A nanobody against a Deinococcus luciferase family protein

The starting design was a 112-residue nanobody (VHH) that lay across a helix and the neighbouring strands of its target, a luciferase family protein from Deinococcus.

Target sequence, possibly one domain of the protein: MNSHKMLSAMTQILQSLARWPGVTLNAHRYGGLGVFVEGQELGQLHDCGLLDVSLTTVDRDVLLKEGRVHPHQTFPESGWVTLPLDGIMDVPLAMKALSMAHARVPHLATLQSIRPQEQR

Starting nanobody: EVQLVESGGGLVQAGGSLRLSCVASGIDLSSYFLAWYRQPPGNERDWVATIVADVTIYADSVKGRFTVSRDNAKNTLYLQMNSLEPEDTATYYCWDAKNNIWGQGTLVTVSS

Backbone model:
Amino acid sequence: MNSHKMLSAMTQILQSLARWPGVTLNAHRYGGLGVFVEGQELGQLHDCGLLDVSLTTVDRDVLLKEGRVHPHQTFPESGWVTLPLDGIMDVPLAMKALSMAHARVPHLATLQSIRPQEQR
Amino acid sequence: EVQLVESGGGLVQAGGSLRLSCVASGIDLSSYFLAWYRQPPGNERDWVATIVADVTIYADSVKGRFTVSRDNAKNTLYLQMNSLEPEDTATYYCWDAKNNIWGQGTLVTVSS
């Protein structure tokens, strides 16, 4: 039962990401899918139902206030966050986090800069 | 023990079609997160497509030309490649994300 709800959330996230130009899903050493756009890693989707997202520490602190976002287990002082995917109710927050990562890649020459309307 | 074996590669003319197979043993392919990757000669491995449950997503370079399917009774993942271009020349690998297992690959050569 829980695996079916987790899978539904993961497939909705993947379907949404497929509409983003330039998305790639790179294999990681331990079986997760690295989510990249134009060579920049935005996050990792794990088959256990965890989504890791690469954020600035400022954006991380904004999302941590929502109570369903956790600091990354391995790199808790970084901007990385972890979101559990227990069902489709988790998809909006997951997509918000991924959109923030997409909008705010400060070291990529070709990716978009931070825009005020995407900060919400 | 999980093992993946790709087959169906070969030499094909530009514009042609080819179907690759990935036969799995030791894993039920109805489990999730399967993918196709390819490595062009002298280059790094590139993502081609990922299938999770009934959802498949494709790299931009192959959308509309490549289709992933699977036959659970034969425990086999397929990659149908149409409208092949010389840039599709590569060794093609299937990958099981759960066990992080790769096949040994099958070579596709597209001539002009």
């Amino acid at each position: 039962m829980n695996s079916h709800k987790m899978l539904s959330a993961m497939t909705q996230i993947l379907q949404s990401l497929a509409r983003w130009p330039g998305v790639t899903l790179n294999a990681h050493r331990y079986g997760g899918l690295g989510v990249f756009v134009e060579g920049q890693e935005l996050g990792q989707l794990h088959d256990c139902g965890l989504l890791d997202v690469s954020l600035t520490t400022v954006d991380r602190d904004v999302l941590l206030k929502e109570g369903r976002v956790h600091p990354h287990q391995t790199f808790p002082e970084s901007g990385w966050v972890t979101l559990p995917l227990d069902g489709i109710m988790d998809v909006p927050l997951a997509m918000k986090a991924l959109s923030m990562a997409h909008a705010r890649v400060p070291h990529l020459a070709t990716l978009q800069s931070i825009r005020p309307q995407e900060q919400r | 023990e999980v093992q993946l074996v790709e087959s169906g590669g070969g030499l094909v003319q530009a514009g042609g079609s080819l179907r690759l197979s990935c036969v799995a043993s030791g894993i039920d392919l109805s489990s999730y997160f399967l993918a196709w990757y390819r490595q062009p000669p002298g280059n790094e491995r590139d993502w081609v497509a990922t299938i999770v449950a009934d959802v498949t997503i494709y790299a931009d370079s192959v959308k509309g030309r490549f289709t992933v399917s699977r036959d659970n009774a034969k425990n086999t993942l397929y990659l149908q490649m149409n409208s092949l271009e010389p840039e599709d020349t590569a060794t093609y690998y299937c990958w099981d994300a759960k066990n992080n297992i790769w096949g040994q690959g099958t070579l596709v050569t597209v001539s002009s």

Numbering runs sequentially along each chain and follows no antibody scheme. All structures and binding outcomes here were computed, and none was tested experimentally.

On the target's helix, the binder's Y32 (CDR1) met L7, while V52, V55 and I57 (CDR2) covered T11, L14, Q15 and A18. Binder F33 lay among target M10, L33, L45 and D47. The framework, T50 and CDR3 followed the target's strands and loop from T24 to L33, with binder Y37 hydrogen-bonded to the backbone of target L25 and A27. Each round modified the best design so far, called the reference.

1. Carrying F33W and N100E, the binder was predicted to attach much less firmly, and no reliable pose emerged. F33 had occupied a largely hydrophobic patch, where tryptophan may have been too bulky. N100 in CDR3 had hydrogen-bonded to the backbone of target R29, and glutamate lacks its amide donor. Either change could have been responsible.

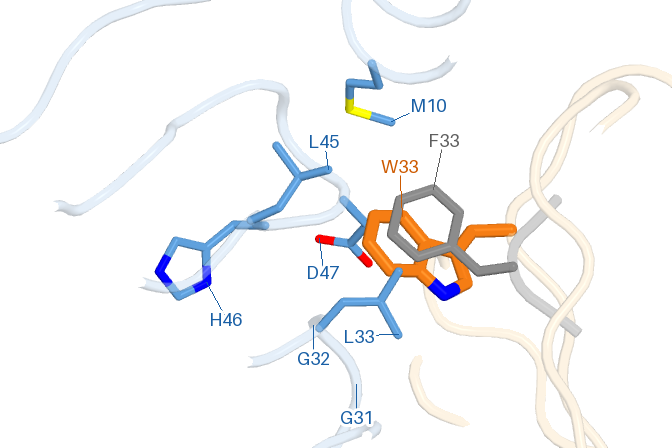
F33W near target M10, L33, L45 and D47, with the old side chain gray, the new one orange and target residues blue. Only one of the repeated predictions is pictured each time, with dashes for its possible hydrogen bonds; the discussion ignores those that don't recur across predictions.

2. With T50S and A53F in place, the modelled engagement was far worse than the reference's, and the binder's position was uncertain. Serine lacks a methyl group that probably helped T50 rest against target L25. A53 had only grazed target L7 and T11, where a rigid ring may not have fitted.

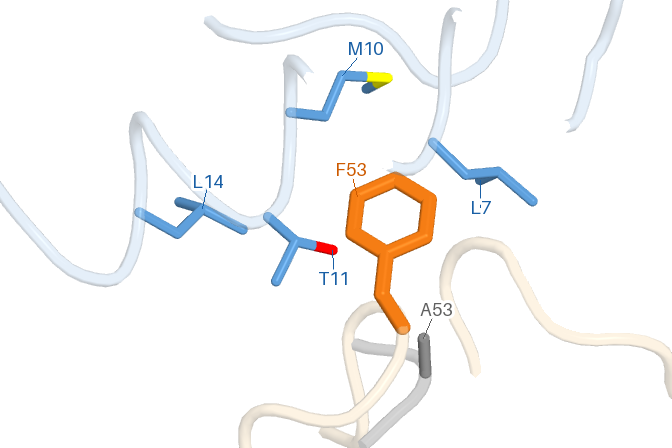
A53F beside target L7, M10, T11 and L14.

3. Per the model, binding after Y32W, F33G and W95S moved sharply downward. The original rings had contacted target L7, the patch around target M10, and target A27 and L33, respectively. No dependable complex formed, plausibly because glycine and serine removed too much nonpolar surface.

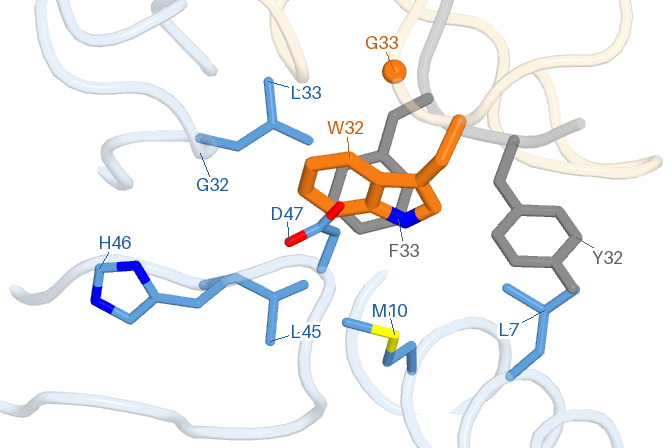
Y32W and F33G near target L7, M10, L33 and L45.

4. Carrying T50V, A53L and A97K, the binder was expected to hold far more weakly and could not be placed with confidence. Valine removed the hydroxyl of T50, next to target L25, while leucine added bulk by the helix. Lysine put a long, charged chain where A97 in CDR3 had brushed target G31. Their individual effects could not be separated.

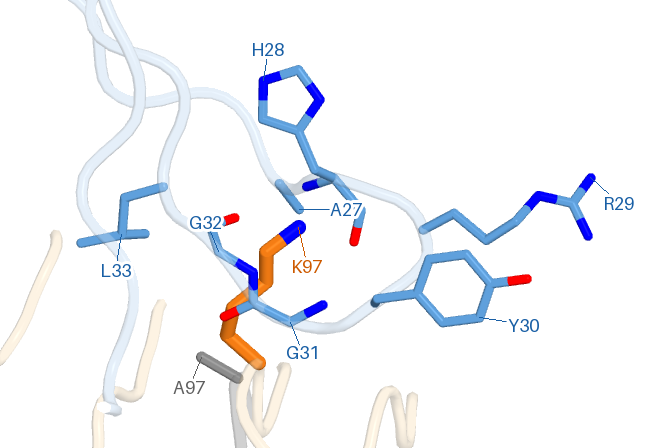
A97K, superposed on the reference pose, near target R29, Y30, G31 and G32.

5. With W95Y and N100K in place, predicted engagement fell far below the reference, leaving no settled pose. Tyrosine offered target A27 and L33 a smaller ring than W95 had. Lysine may have failed to reproduce the hydrogen bond from N100 to the backbone of target R29.

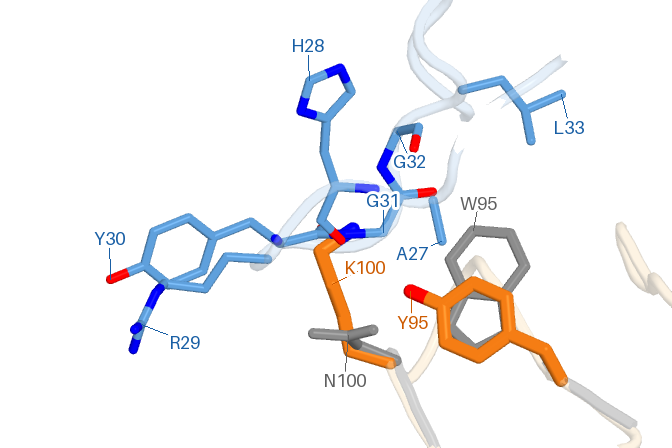
W95Y and N100K, superposed on the reference pose, near target A27, R29, G31 and L33.

6. Computed binding after S31R moved downward. The CDR1 serine had made no consistent contact, and arginine only skimmed target S3. That marginal contact did not explain the decline.

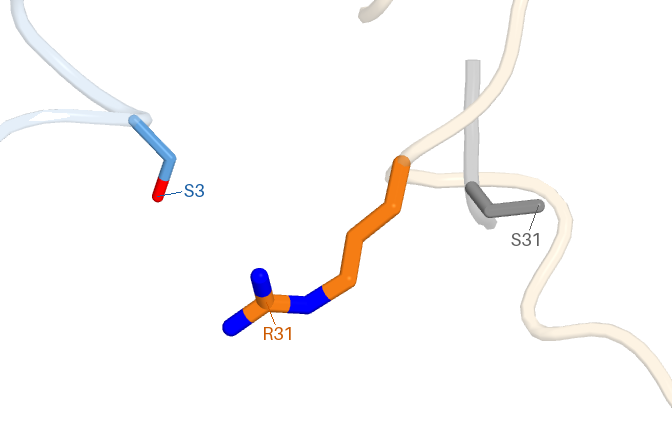
S31R beside target S3.

7. Carrying I57N, the binder was predicted to attach much less firmly, with no trustworthy pose. I57 had lain against target L14 and A18. Because this substitution was made alone, it suggested that the nonpolar end of the helix needed a hydrocarbon partner and tolerated a polar amide poorly.

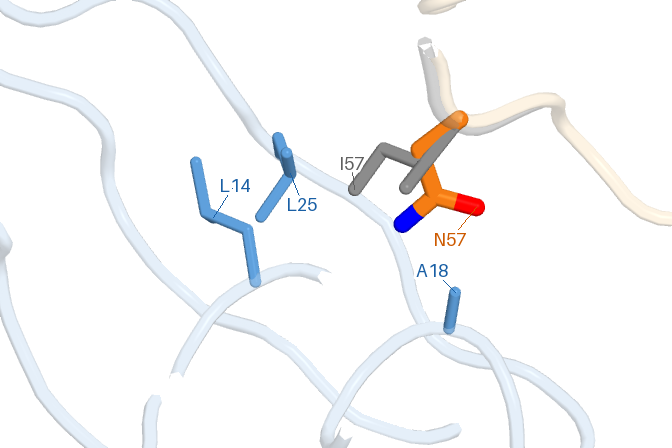
I57N, superposed on the reference pose, near target L14, A18 and L25.

8. With T50L and I57W in place, the target was engaged far worse in the model, and the arrangement was unresolved. Both substitutions enlarged side chains already touching target L25, L14 or A18. Hydrophobic character was evidently not enough, perhaps because space was limited.

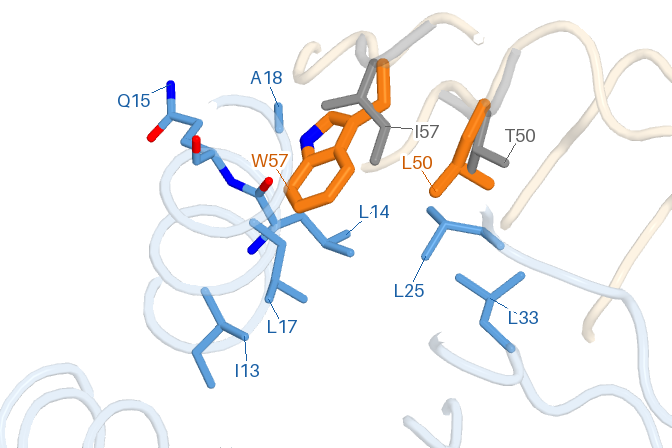
T50L and I57W, superposed on the reference pose, near target L14, A18, L25 and L33.

9. Per the model, binding after A53N declined. Asparagine kept alanine's glancing contact with target L7 and T11 and extended it to S8. It formed no hydrogen bond to them, so partly shielding its amide from water may have been an uncompensated cost.

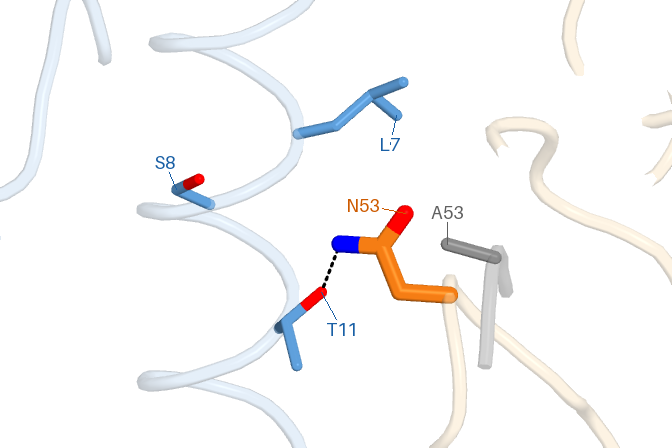
A53N beside target L7, S8 and T11.

10. Carrying V52L, the binder was predicted to attach more firmly. Valine had contacted target T11 and L14, and the longer leucine also reached L7 and M10, probably filling the hydrophobic helix face more completely. Binder Y37 additionally came to rest on target N26. This design became the reference.

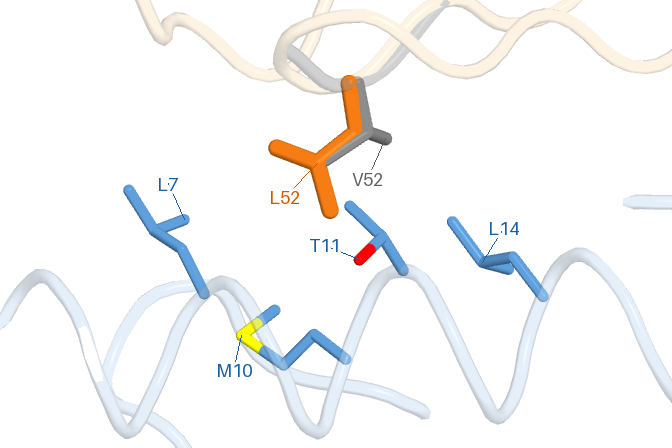
V52L against target L7, M10, T11 and L14.

11. With S31V and I57S in place, expected engagement was far poorer, and no reliable complex formed. S31 had only brushed target L7, whereas I57 now lay against target L14, A18 and L25. A polar residue at 57 was again the likelier cause, although this round did not isolate it.

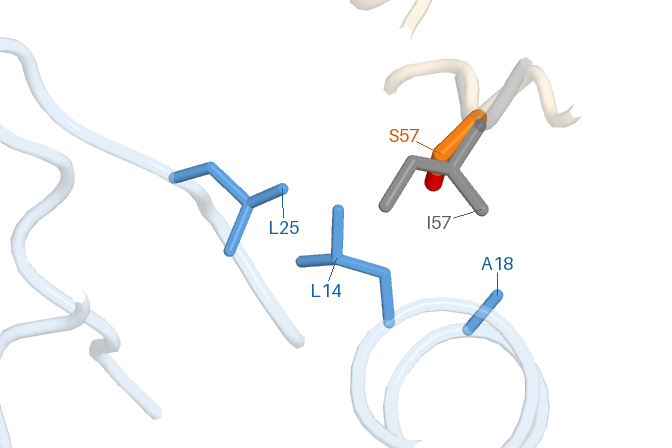
I57S, superposed on the reference pose, near target L14, A18 and L25.

12. Modelled binding after A53G and K98T dropped steeply, and the pose became uncertain. Glycine removed a light contact with target T11 and may have loosened CDR2. K98 in CDR3 had rested against target D47, so threonine withdrew both reach and positive charge beside an acidic residue.

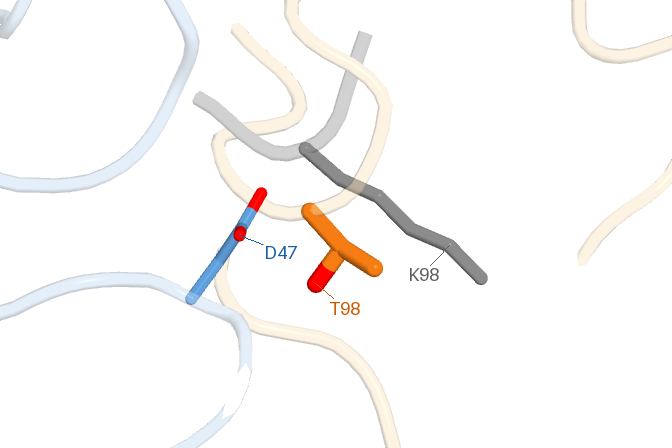
K98T beside target D47.

13. Carrying F33Q, T50F and V55M, the binder was expected to hold much less firmly and had no well-defined placement. Glutamine brought a polar group to the site facing target M10 and L33. Phenylalanine may have crowded target L25, and methionine replaced a compact contact with target T11 and Q15 by a flexible chain.

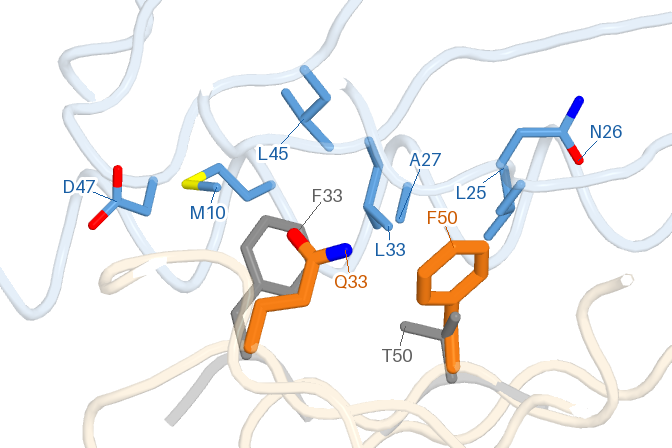
F33Q and T50F, superposed on the reference pose, near target M10, L25, L33 and D47.

14. With T50N, L52M and I57M in place, predicted engagement was far worse than the reference's, without a credible pose. The original residues had covered the target's helix from L7 to A18, along with its L25. Asparagine added polarity there, and the methionines may have fitted less snugly than the branched chains they replaced.

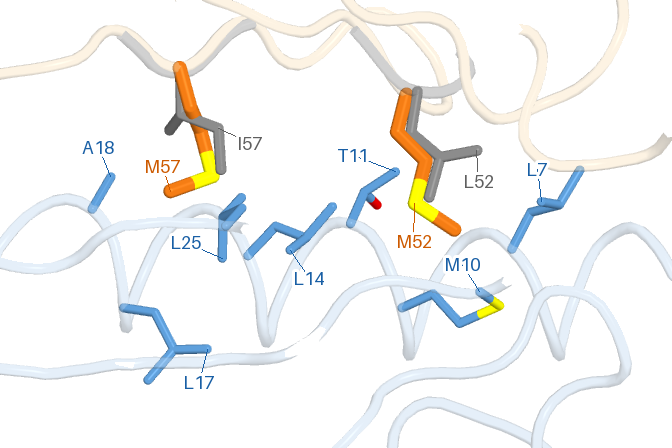
L52M and I57M, superposed on the reference pose, near target L7, M10, L14, A18 and L25.

15. Per the model, binding after S31R and K98R moved upward. R31 hydrogen-bonded to target S3, and R98 kept lysine's contact with target D47 while adding a salt bridge. S31R alone had been unfavorable in round 6, which pointed toward K98R, but the intervening V52L left that attribution uncertain. Both substitutions were carried forward.

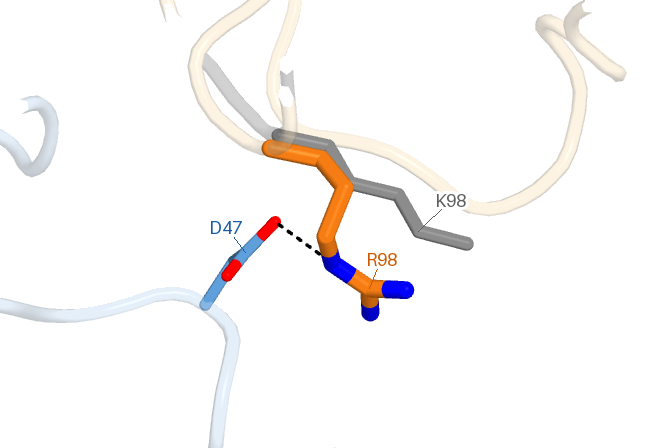
K98R beside target D47.

16. Carrying Y32R, A53L and A97L, the binder was predicted to attach more firmly. L53 settled against target L7 and T11, and L97 against target G32 and D47, where the alanines had made little contact. Position 32 had no lasting contact before or after. Binder R31 gained target L7, while binder F33 lost target M10, L45 and D47. The leucines' added surface plausibly outweighed those losses, and all three substitutions were kept. A53L had also appeared in round 4, so the setback there probably reflected its companions or the earlier background.

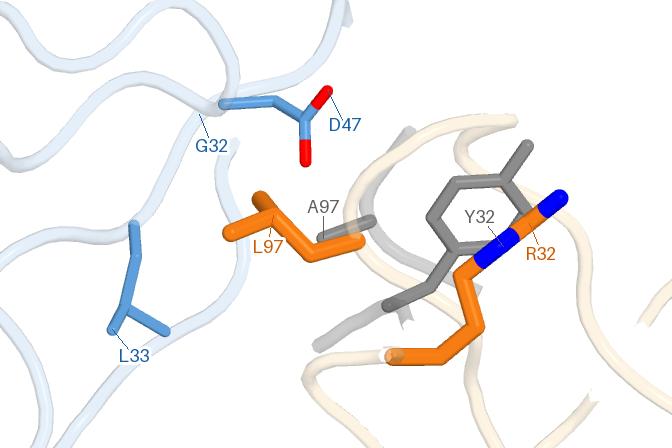
A97L and Y32R, shown with target G32, L33 and D47.

17. With W95I and R98K in place, computed engagement was much worse, and no dependable pose remained. Isoleucine offered target A27 and L33 less surface than tryptophan. R98 had formed a salt bridge with target D47 and a hydrogen bond to target N2, which lysine might not have sustained despite sharing its charge.

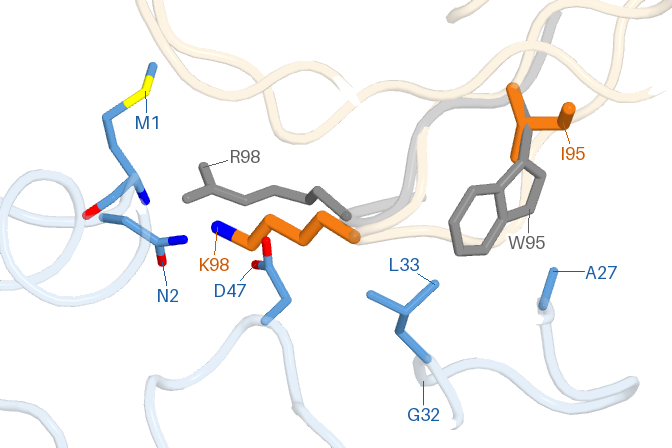
W95I and R98K, superposed on the reference pose, near target N2, A27, L33 and D47.

18. Predicted binding after F33R, L52R and L97Q fell sharply, leaving the binder's position unresolved. The arginines put charge against the mainly nonpolar surface of target M10, L14 and L33, where burying it was probably costly. Glutamine also replaced leucine's contact with target G32 and D47 by a more polar side chain.

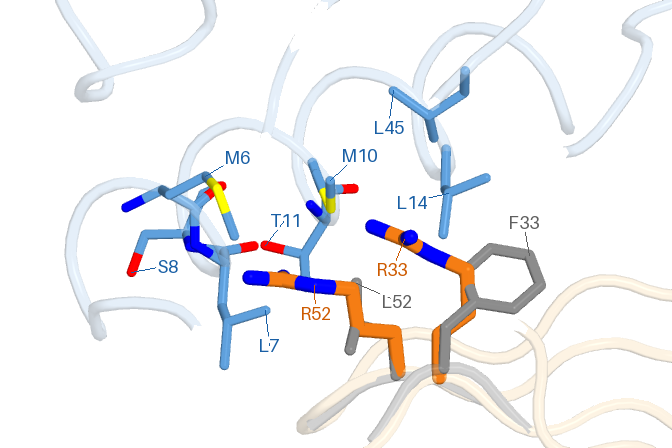
F33R and L52R, superposed on the reference pose, near target L7, M10, L14 and L45.

19. Carrying L29I and F33L, the binder was expected to attach more firmly. Position 29 in CDR1 made no persistent target contact with either residue. The new leucine at binder position 33 still touched target L33 but gave up target L14, so the contacts did not explain the gain. Both substitutions were retained.

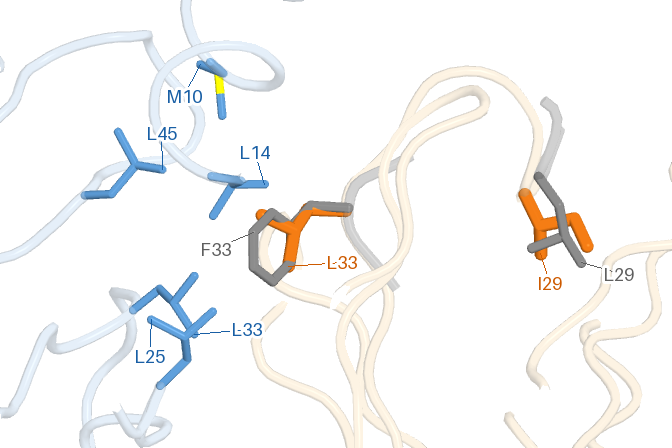
L29I and F33L, shown with target M10, L14, L25, L33 and L45.

The design from round 19 was the best overall, with a confidently modelled interface and far better predicted binding than the start. It carried L29I, S31R, Y32R, F33L, V52L, A53L, A97L and K98R.

Final nanobody: EVQLVESGGGLVQAGGSLRLSCVASGIDISRRLLAWYRQPPGNERDWVATILLDVTIYADSVKGRFTVSRDNAKNTLYLQMNSLEPEDTATYYCWDLRNNIWGQGTLVTVSS

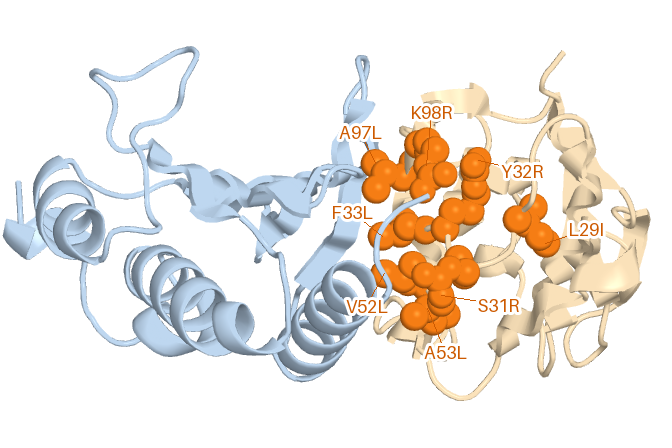
The final complex, with the target pale blue, the binder pale orange and side chains that differ from the start as orange spheres.

Against this target, the predictions favored branched, nonpolar side chains along the helix: leucine at binder positions 52 and 53 facing target L7, M10, T11 and L14, and isoleucine at 57 facing target A18 and L25. V52L and the unfavorable I57N gave the clearest evidence, each having been tested alone. Near target D47, the preferred designs had leucine at 97 and a salt-bridging arginine at 98, while a moderately sized hydrophobic residue at 33 met target L33. The binder's T50, W95 and N100 appeared worth preserving, although they were only changed in combinations. Framework Y37, W47, D60 and W102, never varied, lined the target from G22 to A27. The predictions disfavored polar residues at 53 and 57 and, less certainly, charge at 33 or 52, large rings at 50, 53 or 57, and smaller side chains at 95.